Interviewer: The target is a DUF1285 domain-containing protein from Oceanospirillales, possibly just one domain of it.

Target sequence: MSSDKDLFKLLGKFEREQKMPPVENWDPKVESDIDIVIDSQGRWFHEGGHFDRQDLARMFASILRKEGQSYFLVTPAEKLKITVEDVPFSIVLMKAEVIGDQQQLTFITSLGDEVAASTENKIEFRANEAGDQIPYIEVRNNLWGKLNQSTYYELMDLVEERPEGFFLTSGGSEVKIPD

Starting binder: MKKKKKKLKKILKSLKEELDEQDVKLLEDLVSLYEKIIEYLDDEDWKDFFEEIRDVFKEIIEDYRKQ

Structure prediction before any mutation:
């Protein structure tokens, strides 16, 4: 457990400092499949077996690319289609800080990505089947994360009521919560 | 880069703790993917990064399989 947490943090630091692998530049000619599923709660399955080792999941996610409605693990030689039921990341922590008299919201994925909400990493509300507006955050490159229940409630405590509706602010930008 | 690679290598070797067969199969899939990155990637910094991880994973897999 503690070694998994240490690796998780180190990989997160490395990826932030080295930027993500240049996956967007790769144009593989071969497509196949790998039996990996990311369910609607961000849990990872390999050949039907749930795996909880998030350091390994983060390594697969580092080469993840969304193409249209499909998700792939991408190399320069091939891309392997995986199944993602909703979005590939789950947001399990958030924090709100005041920086230069502006609120900054930061979200943390279950895989250790830290994402500052901004015009580049957007907050978006999406309706579920019951019509509830569920918050999502763009982690990178059209790869999104869904806030878990506890972070959802924390976020909603920060909502500002205005005559035009309800708003969230982060880093000098704002998003209106859909009616 | 070299200091971060040494730290990464040390941390990755700790993955041996509580390793099971599912973990090893995942590592085998990662190695297979990383081989295809290494073979075709021309950026030396990223190539070194993936080689370092692939080599540690191979060592871990070999140690597990020896038992």
């Amino acid at each position: 457990m503690s070694s998994d947490k240490d690796l998780f943090k180190l990989l997160g630091k490395f990826e932030r400092e080295q930027k993500m692998p240049p996956v967007e530049n790769w144009d593989p000619k071969v497509e196949s499949d790998i039996d990996i599923v990311i369910d609607s709660q961000g849990r990872w399955f390999h050949e039907g077996g749930h795996f909880d080792r998030q350091d390994l999941a983060r390594m697969f996610a580092s080469i993840l690319r969304k193409e249209g409605q499909s998700y792939f693990l991408v190399t320069p030689a091939e891309k392997l289609k995986i199944t993602v039921e909703d979005v590939p990341f789950s947001i399990v922590l958030m924090k709100a800080e005041v920086i230069g008299d502006q609120q900054q919201l930061t979200f943390i994925t279950s895989l250790g990505d830290e994402v500052a909400a901004s015009t580049e990493n957007k907050i978006e509300f999406r309706a579920n089947e019951a019509g509830d507006q569920i918050p999502y955050i763009e982690v990178r490159n059209n790869l999104w994360g869904k806030l878990n229940q506890s972070t959802y409630y924390e976020l909603m405590d920060l909502v500002e009521e205005r005559p035009e509706g309800f708003f969230l602010t982060s880093g000098g930008s704002e998003v209106k919560i859909p009616d | 880069m070299k200091k971060k690679k040494k730290k990464l290598k040390k941390i990755l070797k700790s993955l041996k703790e509580e390793l099971d067969e599912q973990d090893v199969k995942l590592l085998e899939d990662l190695v297979s993917l990383y081989e295809k990155i290494i073979e075709y990637l021309d950026d030396e910094d990223w190539k070194d990064f993936f080689e370092e991880i692939r080599d540690v994973f191979k060592e871990i897999i070999e140690d597990y399989r020896k038992q």

Designer: All the structures and outcomes here are computer predictions, with nothing measured.

Interviewer: What happens when the binder takes Q to H at position 22, I to L at position 37 and F to Y at position 49?

Designer: This variant underperforms in silico, so the starting binder remains our template. H22 loses glutamine's hydrogen bond to the backbone of target G49, and L37 keeps target W26 and T75 but loses P76. Y49 adds target L10 and L11 to its F14 contact, but the pose also shifts, and no single replacement can be blamed.

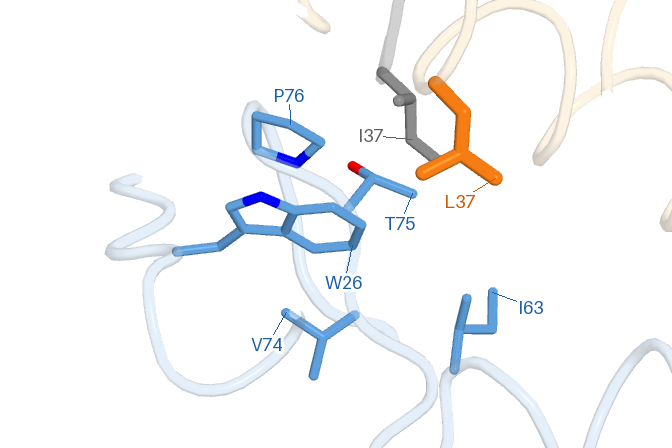
I to L at position 37 near target W26, T75 and P76, with the old side chain gray, the new one orange and target residues blue. Here and below, any dashes link polar atoms that lie close in one sampled model; the description keeps to bonds found in a majority of the models.

Interviewer: What about I to Y at position 11, L to I at position 30 and I to F at position 53?

Designer: Predicted affinity is lower than the template's. Y11 adds hydrogen bonds to target S3 and D55, I30 adds target L56, and F53 reaches target L11 and F14. Binder L15 loses a backbone hydrogen bond to target R53, but the contacts don't clearly explain the decline.

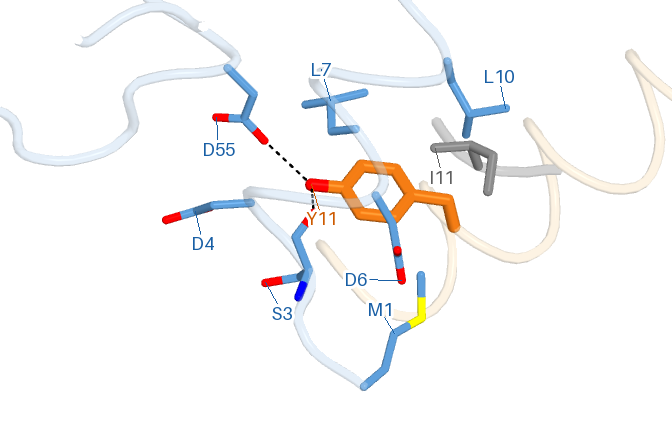
I to Y at position 11, with target S3, L7, L10 and D55.

Interviewer: And I to K at position 11 with L to F at position 30?

Designer: The modelled interface deteriorates sharply. I11 rests against target D6, L7 and L10, whereas K11 only grazes target D55, so a charge displaces largely hydrophobic packing. F30 keeps leucine's partners, target M59 and F60, though its ring may fit them less well.

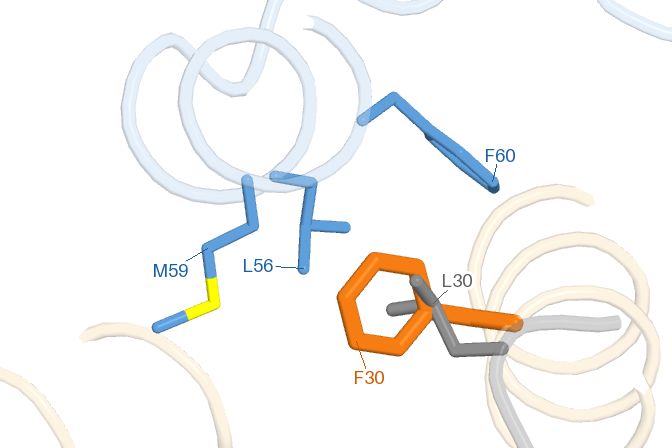
L to F at position 30, with target L56, M59 and F60.

Interviewer: How about Y to F at position 40 and F to K at position 57?

Designer: They are expected to reduce affinity greatly, and no reliable pose emerges. In the template, Y40 lies against target P76 and A77, and F57 against target M59. Losing a hydroxyl is the milder change, so I suspect the charge placed beside that methionine.

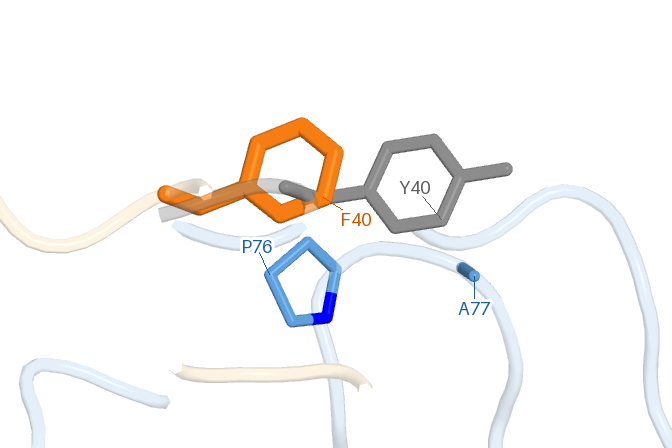
Y to F at position 40, with target P76 and A77.

Interviewer: Suppose we make K to D at position 7 and Y to L at position 34?

Designer: That variant underperforms badly in silico. D7 still touches target L10, and L34 gives up only tyrosine's faint contact with target M59. These local changes explain little, although binder D29 and L33 also lose packing against target F60 and I63, respectively.

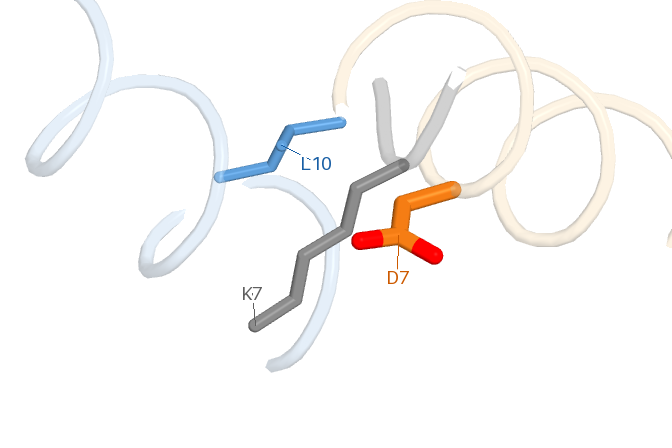
K to D at position 7, with target L10.

Interviewer: What comes of K to A at position 4 and L to P at position 19?

Designer: The modelled interface improves, and this becomes the template. The pose shifts, and lysine's salt bridge to target E17 gives way to A4 nestling against target L11 and E15, with a backbone hydrogen bond to E15. A small residue may let the first helix approach more closely. P19 makes no lasting contact, where leucine brushed target R53, but it could stiffen the loop, so either might help.

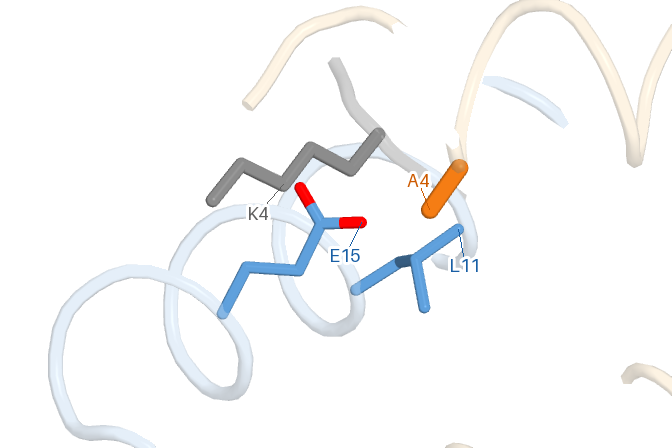
K to A at position 4, with target L11 and E15 and the old binder laid onto the new pose.

Interviewer: From there, K to R at position 5 and L to W at position 30?

Designer: Predicted affinity is far lower, with no trustworthy pose. The template's K5 lies on target F8, and its L30 on target M59 and F60. Arginine keeps the charge, while tryptophan adds considerable bulk mid-interface, making crowding a plausible cause.

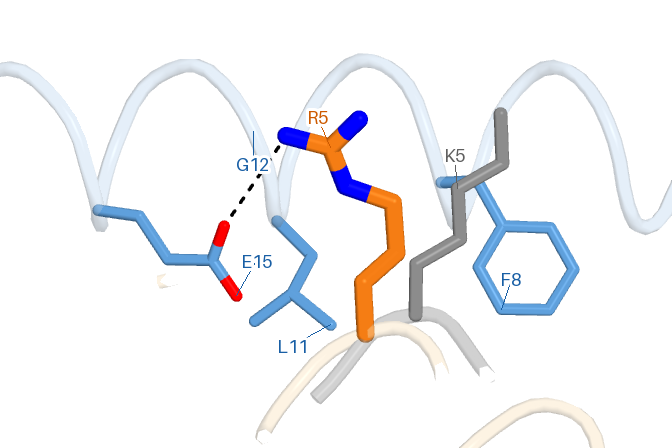
K to R at position 5, with target F8, L11 and E15.

Interviewer: What about K to Y at position 7, K to I at position 9 and L to Q at position 15?

Designer: Together they are expected to reduce affinity. The pose moves, and Y7, like the lysine, hardly meets the target. I9 loses target F8, and Q15 loses target R53 and L56, perhaps because a polar amide replaces leucine's packing poorly.

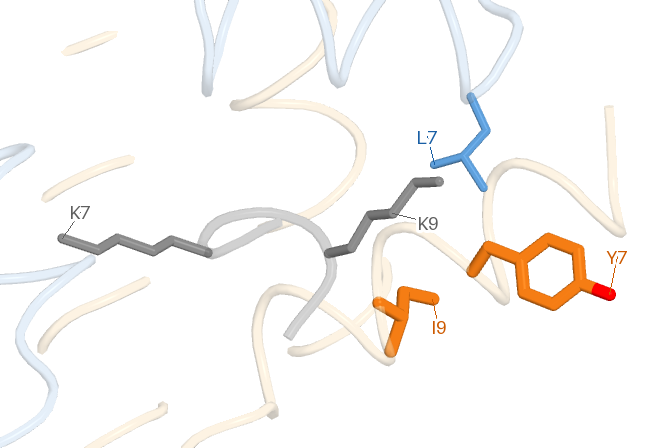
K to Y at position 7 and K to I at position 9, with target L7 and the old binder laid onto the new pose.

Interviewer: And D to N at position 29, I to Y at position 37 and D to N at position 45?

Designer: The variant falls far below the template in silico and has no dependable pose. The replacements put at risk D29's hydrogen bond to target H46, I37's fit against target W26, T75 and P76, and D45's salt bridge to target K13. Tyrosine may be too large at 37, but that isn't isolated.

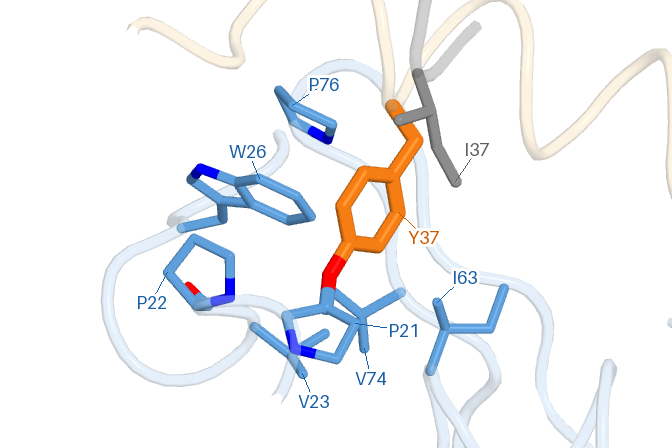
I to Y at position 37, with target P21, W26, I63 and P76.

Interviewer: How do L to F at position 8 and K to L at position 25 fare?

Designer: Predicted affinity is essentially unchanged, and the template stays. F8 keeps target L7 and L11 while trading target F8 for D55 and M59, possibly an even exchange. L25 only skims target H46 and E47, as lysine does.

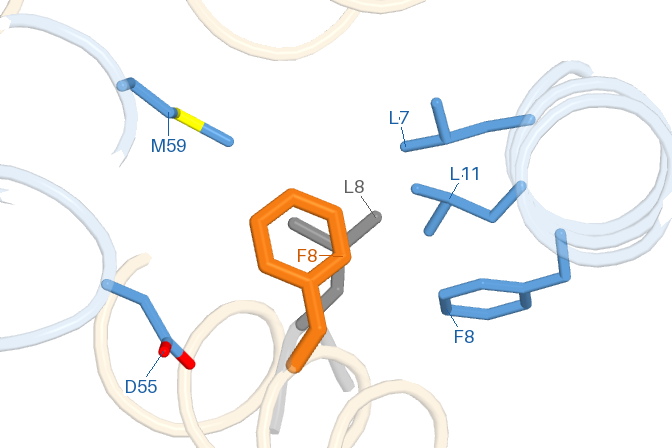
L to F at position 8, with target L7, F8, L11, D55 and M59.

Interviewer: What of D to W at position 23, K to F at position 36 and F to L at position 49?

Designer: The modelled interface deteriorates severely, leaving no credible pose. Neither aromatic replacement can preserve the salt bridges from D23 to target R53 and from K36 to target E78. Leucine also offers less surface than F49 spreads across target L7, L10, L11 and F14. Any of these could matter.

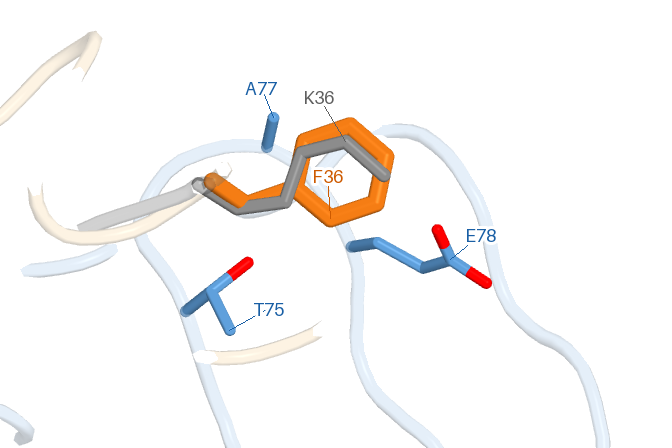
K to F at position 36, with target T75, A77 and E78.

Interviewer: Then L to D at position 15, L to Q at position 33 and F to I at position 57?

Designer: A large drop in affinity is predicted, and the pose is uncertain. In the template, L33 sits among target F60, I63, T75 and L80, and L15 against target R53 and L56. Polar groups are probably costly to bury there, and isoleucine may cover target M59 less well than F57.

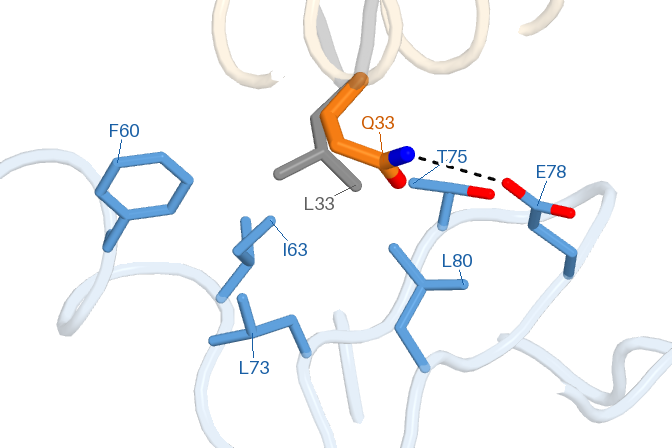
L to Q at position 33, with target F60, I63, T75 and L80.

Interviewer: What happens with L to F at position 12, K to R at position 25 and D to N at position 45?

Designer: This variant outperforms the template in silico and takes its place. In a shifted pose, F12 packs against target D55 and M59, where leucine had no stable contact. R25 forms a salt bridge with target E47, which lysine hardly reached. N45 gives up the bridge to target K13 and packing on target L10 and F14, so I infer that the gains outweigh this, without knowing each one's share.

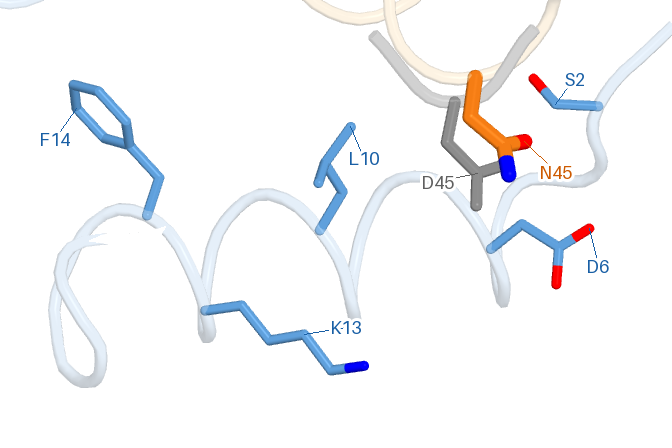
D to N at position 45, with target D6, L10, K13 and F14.

Interviewer: On that template, M to Y at position 1, K to E at position 3 and K to E at position 36?

Designer: Predicted affinity is much lower. The pose shifts, Y1 loses a marginal touch with target D4, and E3 loses lysine's contacts with target D4 and F8. E36 gains a hydrogen bond to target T75, but the salt bridge to target E78 becomes a pairing of like charges, which probably repel.

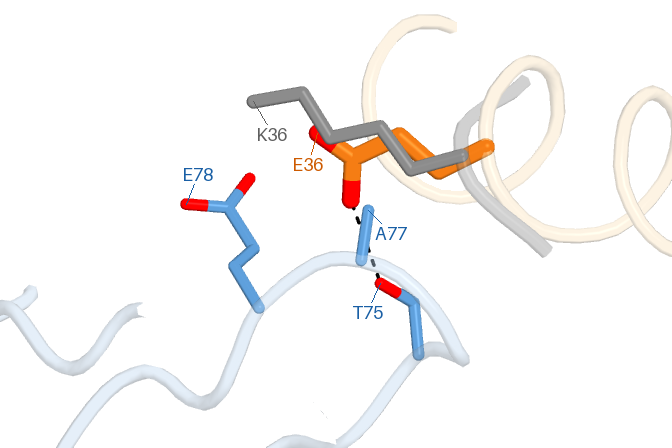
K to E at position 36, with target T75, A77 and E78.

Interviewer: And K to N at position 5 with D to Y at position 29?

Designer: They are expected to reduce affinity substantially. N5 moves from grazing target D4 to packing on target F8. Y29 keeps target I34 and adds F60, but loses aspartate's hydrogen bond to target H46. That bond may matter, though the pose also shifts and binder K3 and A4 lose their backbone bonds to target D4.

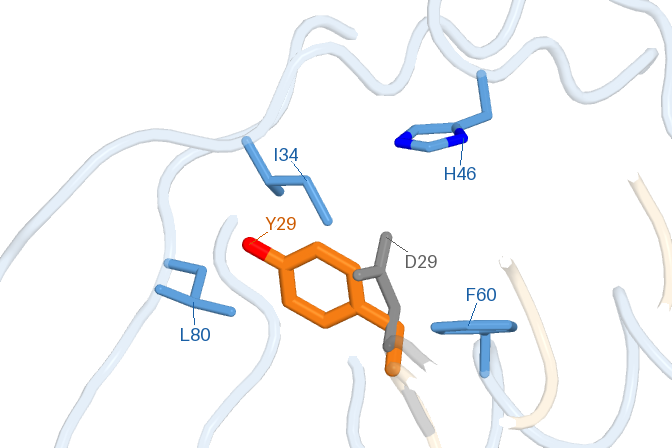
D to Y at position 29, with target I34, H46 and F60.

Interviewer: Which design is best overall?

Designer: The one carrying A4, F12, P19, R25 and N45. It far outperforms the starting binder in silico, with a confidently predicted interface.

Its sequence: MKKAKKKLKKIFKSLKEEPDEQDVRLLEDLVSLYEKIIEYLDDENWKDFFEEIRDVFKEIIEDYRKQ

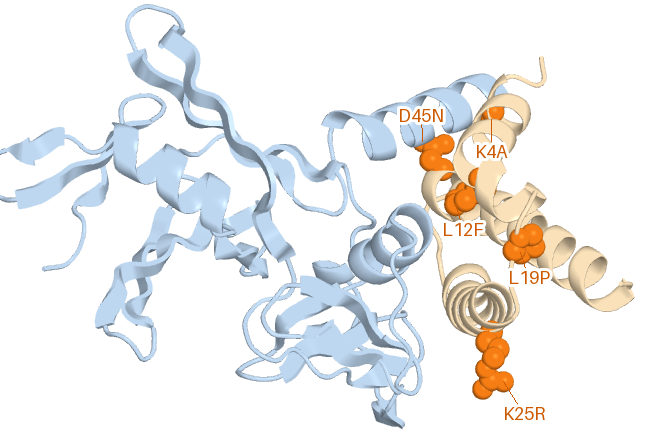
The final complex, with the target pale blue, the binder pale orange and side chains that differ from the start as orange spheres.

Interviewer: What does this target want from a binder?

Designer: The predictions favor a hydrophobic face on the second helix, with binder L26, L30, L33 and I37 covering target F51, L56, M59, F60, I63 and W26. Binder L15 packs on target R53 and L56, and aromatic F12, Y40, W46 and F49 extend the coverage to target M59, P76, P21 and F14, respectively.

Around that face they favor complementary polar groups: binder D23 opposite target R53, R25 opposite target E47, K36 opposite target E78, and D29 bonding to target H46. A small residue at binder position 4 and proline at 19 also suit the models.

Since replacements came in groups, each warning is an inference. The predictions disfavor aromatic bulk at binder positions 29, 30 and 37, polar or charged residues at 11, 15 and 33, giving up F57, and a negative charge facing target E78.